# Fitting a nanobody to the loops of a DUF1259 protein

A methionine sits in a loop on the surface of this target, a DUF1259 domain-containing protein from the PVC group of bacteria. Its greasy, flexible side chain lay in the middle of the site covered by a 114-residue nanobody. Nothing here was measured in a lab: every structure and every outcome was computed.

The target: MMNKLKYLICLAIGIFGFSNLYSNSQLSKDKYESLTRLKGTYNEKEKVFKAIFPRNDIKISVDNTQLDPFMGLTSWSAFTSVGENKFMVMGDFVLFQDEVNPVMTVFLNRNIDVTALHNHFFYDTPKVYFMHIEGEGSLAHLAGGVKKALDVVKDIRIKNSYPSKNFGGVHISSQNSIDISSLEKIFDTKGLSKDGMAKFVLEDQ

The starting nanobody: QVQLVESGGGLVQAGGSLRLSCAASGSIANAIQMGWYRQAPGKQRELVAAIQMYDFIMYADSVKGRFTLSRDNAKNTVYLQMNSLKPEDTAVYYCNVVARGVYWGQGTQVTVSS

Predicted complex (target, then binder):
């Protein structure tokens, strides 16, 4: 009985000692990867976890030159702590035309800001868009948004192996679904309804 | 338009070192990536090392720990320090800049003898 207790104590001390040899950089990387379920790297000096997502799925031509996927066709997200259980995300998403609206919808529905959306290349085929994001919240919420955006891109490419020229998203009917009578009561005036829109002219008193 | 001039290639024994330079002329203000590719005979061109946006540096697994990429923004120059060279590093090395378009240098031969 006494000999078994000595072994248990030695094993516990050995386990703690071995765990203490684990580097802070490695521990932080593993913690981020576990919590976000994203593969990445951790910069210990800046305390930033960054994941990259190369676009290897579509061949792109810029000015008659086919791009290698690592020639600037890599989406990324970076996470940093800004308080207790409070994080910030920044990212840049490389998107084809039919991915733009679905991915923007994912981010905006999760209160992740889209801070820029632009083209970069002259004469790219298919057209490439760069969407910049920023957000603040729990790590699970932010990482969940990034993962959902990546899943949406993957689903689109499975259904359409080559990018279409449609931006995607919901078709807006020209039929008027607006309850103009309720709005007329609120504004105390007549409105006009045309092509899925309602117009009111309000006079300044 | 951008022109790229590589230098620093040559013949070296295994275990030796070389330093490649790539000087850019013209505007690279909108460059999103600068770096080096290589192509050995009968193989596809492959990434060696690149500086990407926000100063992320990527290395091919085959060169990590041996090669170091750096840049001098004042001179519009990118450097590749190649240490502990192996015969399998033998290739034509091309400078690459990705900006509004994609630009390549003419290439510089690196030959590592056993």
């Amino acid at each position: 009985m006494m000999n078994k207790l000595k072994y248990l104590i030695c094993l516990a001390i050995g386990i703690f000692g071995f765990s203490n040899l684990y580097s802070n950089s490695q521990l932080s990387k593993d913690k981020y990867e576990s919590l976000t379920r994203l593969k990445g790297t951790y910069n210990e000096k800046e305390k930033v976890f960054k994941a990259i997502f190369p676009r290897n799925d579509i061949k792109i031509s810029v000015d008659n030159t086919q791009l290698d996927p690592f020639m600037g066709l890599t989406s990324w997200s970076a996470f940093t702590s800004v308080g207790e259980n409070k994080f910030m995300v920044m990212g840049d998403f490389v998107l084809f035309q039919d991915e733009v609206n679905p991915v923007m919808t994912v981010f905006l529905n999760r209160n992740i800001d889209v801070t820029a959306l632009h083209n970069h290349f002259f004469y790219d085929t298919p057209k490439v868009y760069f969407m910049h994001i920023e957000g603040e919240g729990s790590l699970a919420h932010l990482a969940g948004g990034v993962k959902k955006a990546l899943d949406v891109v993957k689903d689109i490419r499975i259904k359409n192996s080559y990018p279409s020229k449609n931006f995607g998203g919901v078709h807006i009917s020209s039929q008027n679904s607006i309850d103009i009578s309720s709005l007329e009561k609120i504004f105390d005036t007549k409105g006009l309804s045309k092509d899925g829109m309602a117009k009111f002219v309000l006079e300044d008193q | 338009q951008v022109q790229l001039v590589e230098s620093g290639g040559g013949l070296v024994q295994a275990g030796g070192s070389l330093r490649l330079s790539c000087a850019a002329s013209g505007s690279i203000a909108n460059a999103i990536q600068m770096g080096w590719y290589r192509q050995a005979p009968g193989k596809q061109r492959e990434l060696v090392a690149a500086i990407q946006m926000y100063d992320f540096i990527m290395y091919a697994d085959s060169v990590k720990g041996r090669f170091t990429l750096s840049r001098d923004n004042a001179k519009n120059t990118v450097y590749l320090q190649m240490n502990s060279l192996k015969p399998e590093d033998t290739a034509v090395y091309y400078c690459n800049v990705v900006a509004r378009g994609v630009y390549w240098g003419q290439g510089t031969q690196v030959t590592v003898s056993s």

Residues are numbered sequentially along each chain, not by an antibody scheme. The methionine was the target's M71, surrounded at first by the binder's Q33, Y37, V98, V102 and W104. CDR3 also hydrogen-bonded to the target's H120 and F122, while CDR2 reached K50, F70 and W76. Each candidate was built on, and compared with, the best design so far, called the reference.

## CDR1 and its neighbors

Adding I32E to the binder was predicted to weaken binding. The CDR1 isoleucine had rested against the target's H120 and F121. The candidate could not be placed reliably, so its contacts are unknown, but a charge may be costly beside those rings.

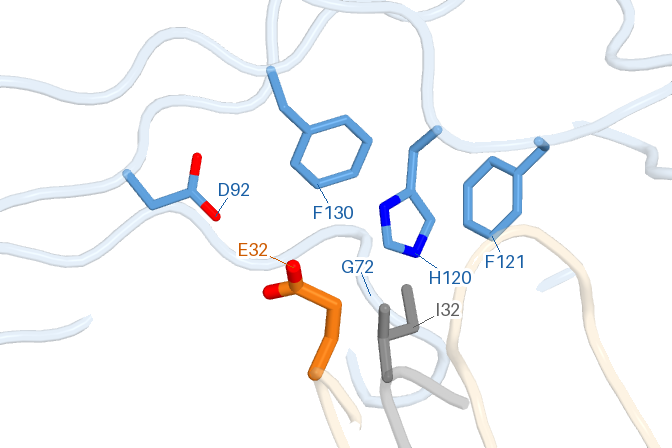
I32E near the target's H120, F121 and F130, with the old side chain gray, the new one orange and target residues blue. Dashes in these pictures mark polar contacts in a single prediction; the text goes by what most predictions agree on, which may be fewer bonds.

For Q33H, next door, predicted binding moved in no clear direction. The glutamine had hydrogen-bonded to the backbone of the target's F70 and touched M71. No dependable structure showed what histidine did instead, and the starting design remained the reference.

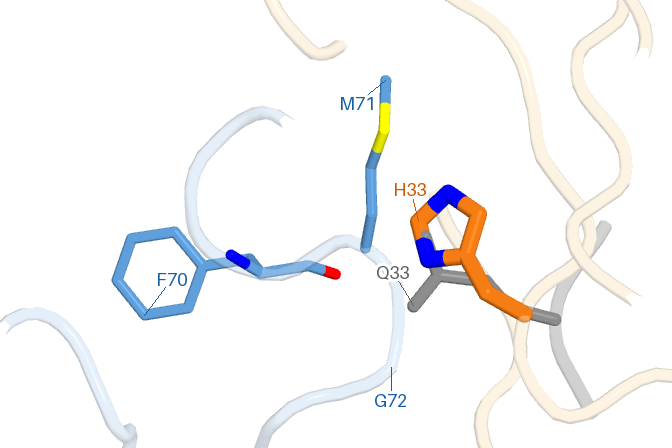
Q33H beside the target's F70, M71 and G72.

Compared with the reference, the binder carrying I32N, Y54H and R100K showed a predicted loss of affinity. These edits altered the residues meeting the target's H120 and F121, its W76, and its H120 and F122, respectively. The placement was again uncertain, and no single edit can be blamed.

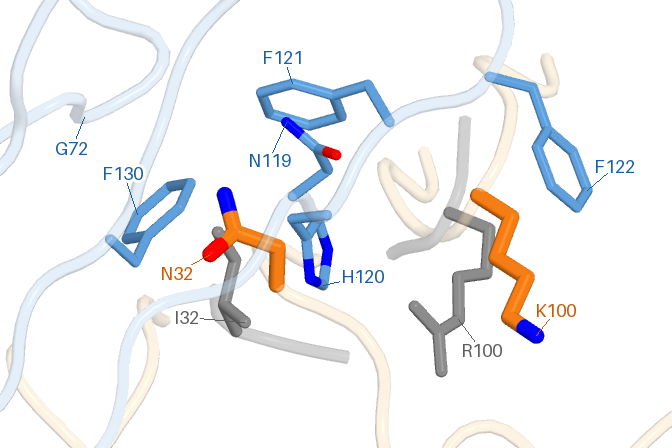
R100K and I32N around the target's H120, F121 and F122.

## CDR3 and the loops around D63 and F70

The effect of G101R on predicted binding was favorable. The CDR3 glycine had only grazed the target's V62, whereas arginine formed a salt bridge with D63 and lay against F122 and Y123. Its charged tip and long stem probably suited an acid flanked by aromatic rings. The binder resettled, bringing V102 to the target's D63 and T65 while giving up some contacts, including Y37 with M71. This became the reference.

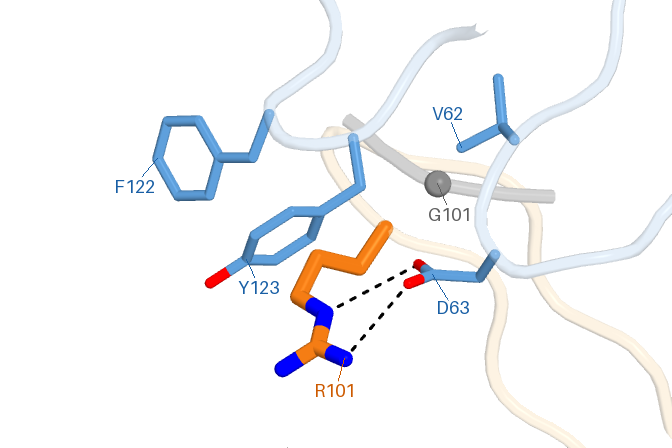
G101R among the target's V62, D63, F122 and Y123.

Adding M34V, M58Y and A99L together was expected to tighten binding. Binder position 34 made no lasting target contact either way, and L99 kept alanine's backbone hydrogen bond to H120. Y58 reached the target's P69, where methionine had found no stable partner, and the binder's Q52 gained a hydrogen bond to that proline's backbone. Aromatic rings pair well with proline, but the credit cannot be divided. All three edits were carried forward.

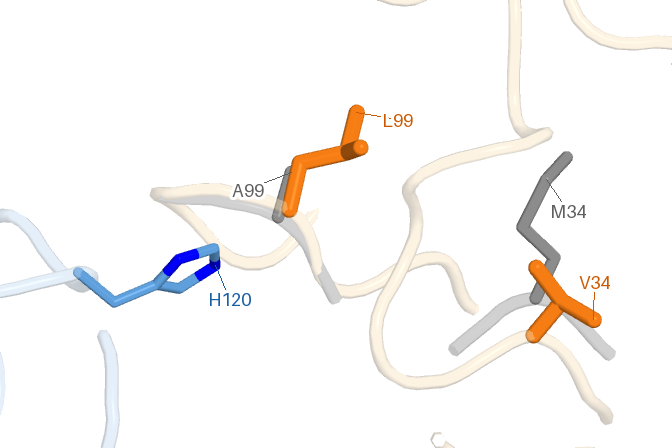
A99L and M34V, with the target's H120.

With Q33V, Y58M and V102N, predicted binding went down. V33, like the glutamine by then, hardly met the target. M58 traded P69 for F70, and Q52 lost its bond to P69. N102 hydrogen-bonded to the backbone of the target's V62 but left T65. Any of these changes could have contributed.

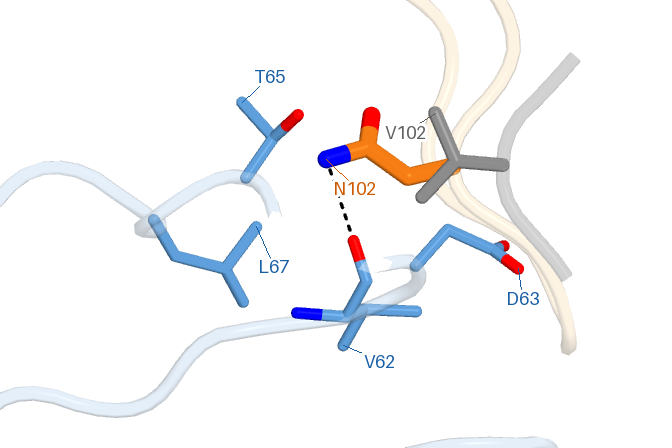
V102N beside the target's V62, D63, T65 and L67.

Against the same reference, the binder carrying only V102S had lower predicted affinity. Valine had touched the target's V62, D63 and T65, while serine held only T65, with a hydrogen bond. The binder moved, and its I32 slipped off F70 and H120. The new bond apparently did not replace the nonpolar contact with V62.

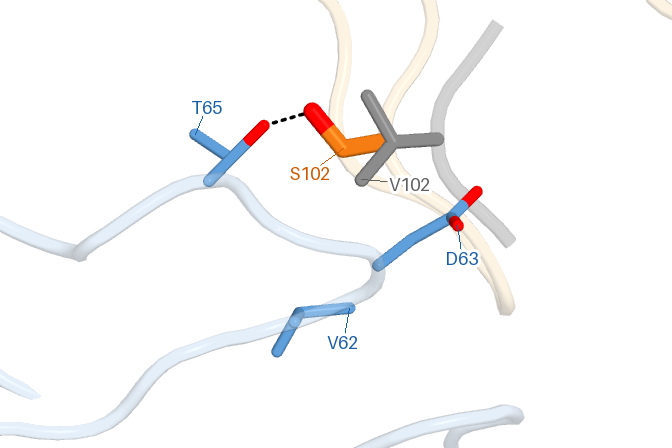
V102S with the target's V62, D63 and T65.

## CDR2 and the target's strands

Y54I had an unfavorable effect on predicted binding. The CDR2 tyrosine had been hydrogen-bonding to the target's W76. Isoleucine still touched that tryptophan but could offer no such bond, and the binder's Q52 lost P69 and F70 as the complex rearranged. A ring with a polar group may suit this spot better than a purely greasy branch.

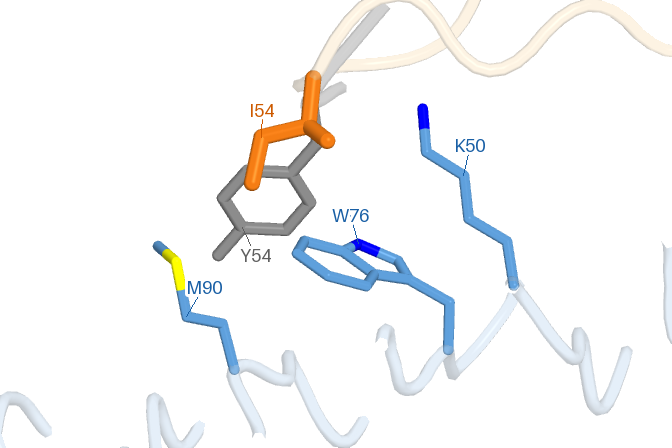
Y54I near the target's K50, W76 and M90, with the old binder laid onto the new pose.

Adding Q52M, R100N and R101Y was predicted to loosen binding. M52 touched the target's F70 and T74 but lacked glutamine's hydrogen bonds to the P69 and M71 backbone. N100 preserved arginine's contacts, while Y101 gave up the D63 salt bridge, F122 and Y123. The binder also changed position. The lost polar links are plausible causes, though this candidate could not separate them.

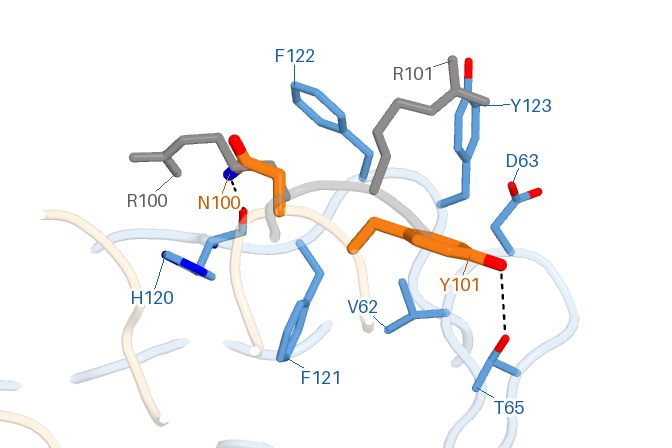
R100N and R101Y between the target's V62, D63 and T65 and its H120 to Y123 stretch.

For M53R, the predicted direction of binding was upward. Methionine had touched only the target's G72. Arginine kept that contact, reached F130 and formed a salt bridge with D92, so it seems to have found another acid with an aromatic neighbor. The edit joined the reference.

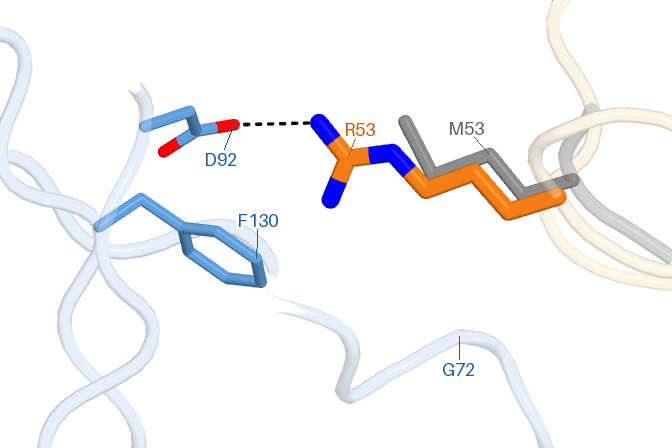
M53R with the target's G72, D92 and F130.

## The D63 and H120 loops

Relative to this reference, the binder carrying R101L lost predicted affinity. Leucine still touched the target's D63 and F122, but the salt bridge and the Y123 contact disappeared, and the binder shifted. Because the edit came alone, it suggests that bulk could not substitute for arginine's charge and reach.

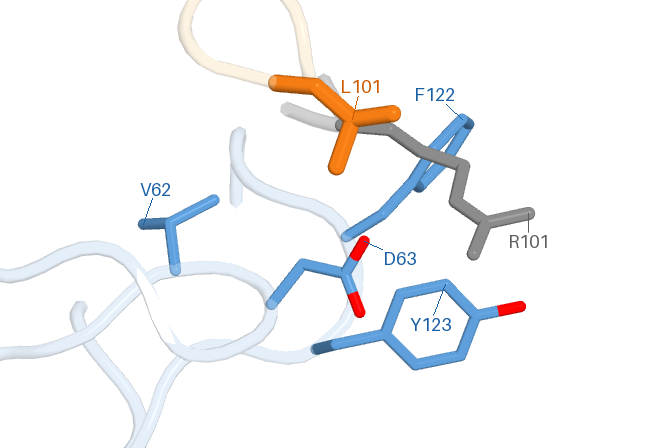
R101L among the target's V62, D63, F122 and Y123.

The combined effect of F56S, L99F and R100W on predicted binding was strongly unfavorable. The binder's F56 had been touching M71, while L99 and R100 hydrogen-bonded to the target's H120 loop. One ring was removed and two were added, possibly crowding that loop, but with no trustworthy placement the cause stayed unclear.

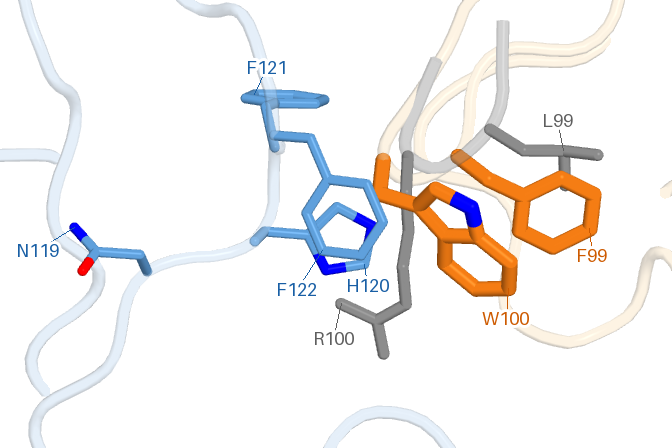
R100W and L99F along the target's N119, H120, F121 and F122.

## Around M71

Adding Q33A was expected to strengthen binding. Glutamine had been only brushing the target's P69 and F70, whereas alanine sat against M71. The binder settled differently: Y37 regained M71, and I32 exchanged F70 for G72 and F130, although Q52 lost its bonds to P69 and M71. The small side chain may have let the methionine loop nestle closer. This became the reference.

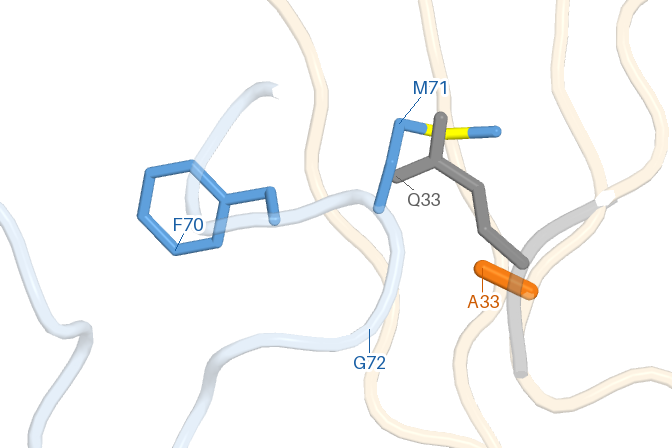
Q33A beside the target's F70, M71 and G72, with the old binder laid onto the new pose.

With G35Y, N96F and V102F, predicted binding fell sharply. Y35 reached the target's L67 and M71, where glycine had hardly touched. F96 left M71 for T65 and L67, and F102 spread from V62 across much of the surrounding loop and F121. Yet the binder's A33 and Y37 both lost M71. Three added rings probably disrupted the fit there, despite their many new contacts.

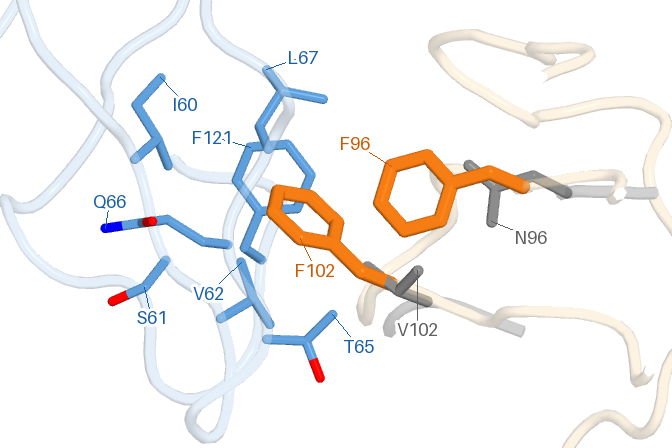
V102F and N96F against the target's I60 to L67 region and F121.

## The rim near H120

Compared with the reference, the binder carrying N30G showed no real change in predicted affinity. Asparagine and glycine alike only skimmed the target's H120, so this CDR1 side chain seemed to contribute little. The edit was not kept.

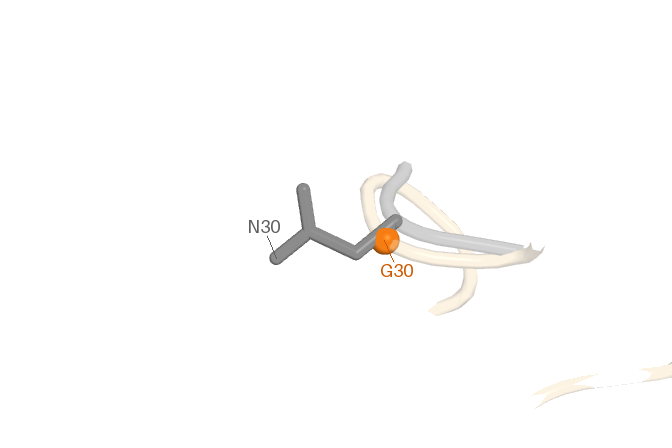
N30G, with no target residue close enough to be drawn.

R100K had an essentially neutral effect on predicted binding. Lysine lost the hydrogen bond to the backbone of the target's H120, but it still lay against F122 and kept the main-chain bond to it. That suggests the H120 bond was dispensable. The reference kept arginine.

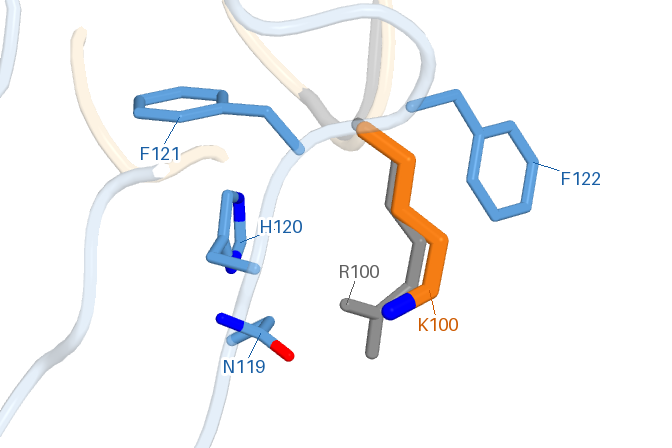
R100K along the target's N119, H120, F121 and F122.

Adding N30G, Y54H and R100K together was predicted to leave binding about the same. G30 and K100 behaved as they had alone, and H54 took over tyrosine's contact with the target's W76, consistent with a polar ring fitting there. Two of these edits had accompanied I32N earlier, which casts suspicion on that edit, although the reference had since changed. None was kept.

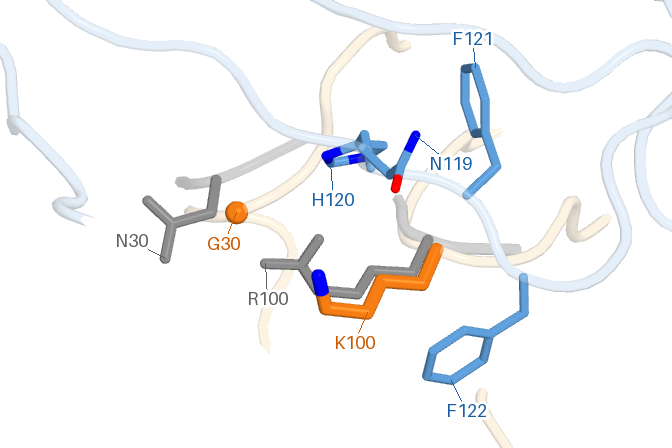
R100K and N30G, with the target's N119 to F122 stretch.

For A50V, R100Y and R101H, predicted binding dropped steeply. V50 pressed on the target's F70 and M71, which alanine had scarcely reached, and the binder's N96 lost M71. Y100 kept the main-chain bond to F122 but not the bond to H120. H101 replaced the D63 salt bridge with a hydrogen bond. Crowding and the lost charge could both have mattered.

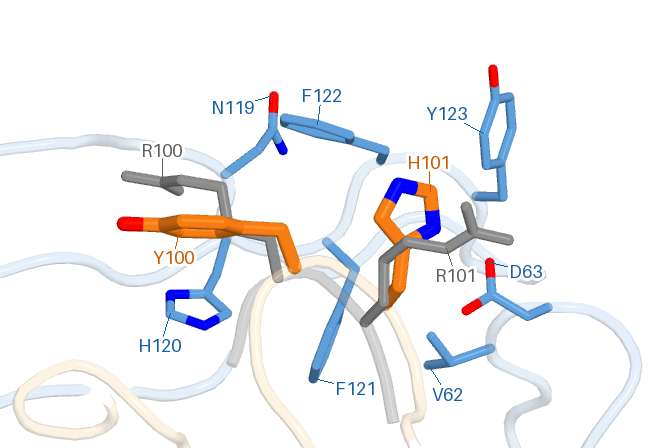
R100Y and R101H with the target's D63, H120, F122 and Y123.

## What the target wants

The best design overall was the reference established by Q33A, which also carried M34V, M53R, M58Y, A99L and G101R. Its interface was modelled with confidence, and its predicted binding was far better than the starting design's.

Its sequence: QVQLVESGGGLVQAGGSLRLSCAASGSIANAIAVGWYRQAPGKQRELVAAIQRYDFIYYADSVKGRFTLSRDNAKNTVYLQMNSLKPEDTAVYYCNVVLRRVYWGQGTQVTVSS

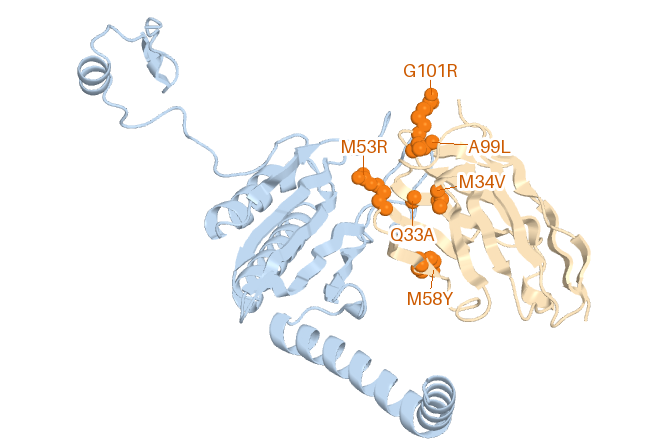
The whole final complex, with the target pale blue, the binder pale orange and side chains that differ from the start as orange spheres.

The predictions favor a close, uncrowded fit around the target's M71, with a small alanine at binder position 33 alongside Y37, L47, N96 and V98. They favor nonpolar side chains at 32, against H120 and F121, and at 102, against V62. In CDR2, the preferred design used Q52 to hydrogen-bond to the F70 loop and T74, Y58 to cover F70, and rings at 54 and 56 to meet W76.

Arginine is favored at 101, pairing with D63 beside F122 and Y123. It is also favored at 53, although the D92 salt bridge seen on its introduction was not among the final model's contacts. Positions 99 and 100 grip the H120 loop largely through their backbones, and lysine was tolerated at 100.

The predictions argue against an acid at 32, serine at 102, isoleucine at 54 and giving up the charge at 101. They also caution against adding several bulky side chains at once near M71 or the H120 loop, since every such candidate was predicted to bind far more weakly.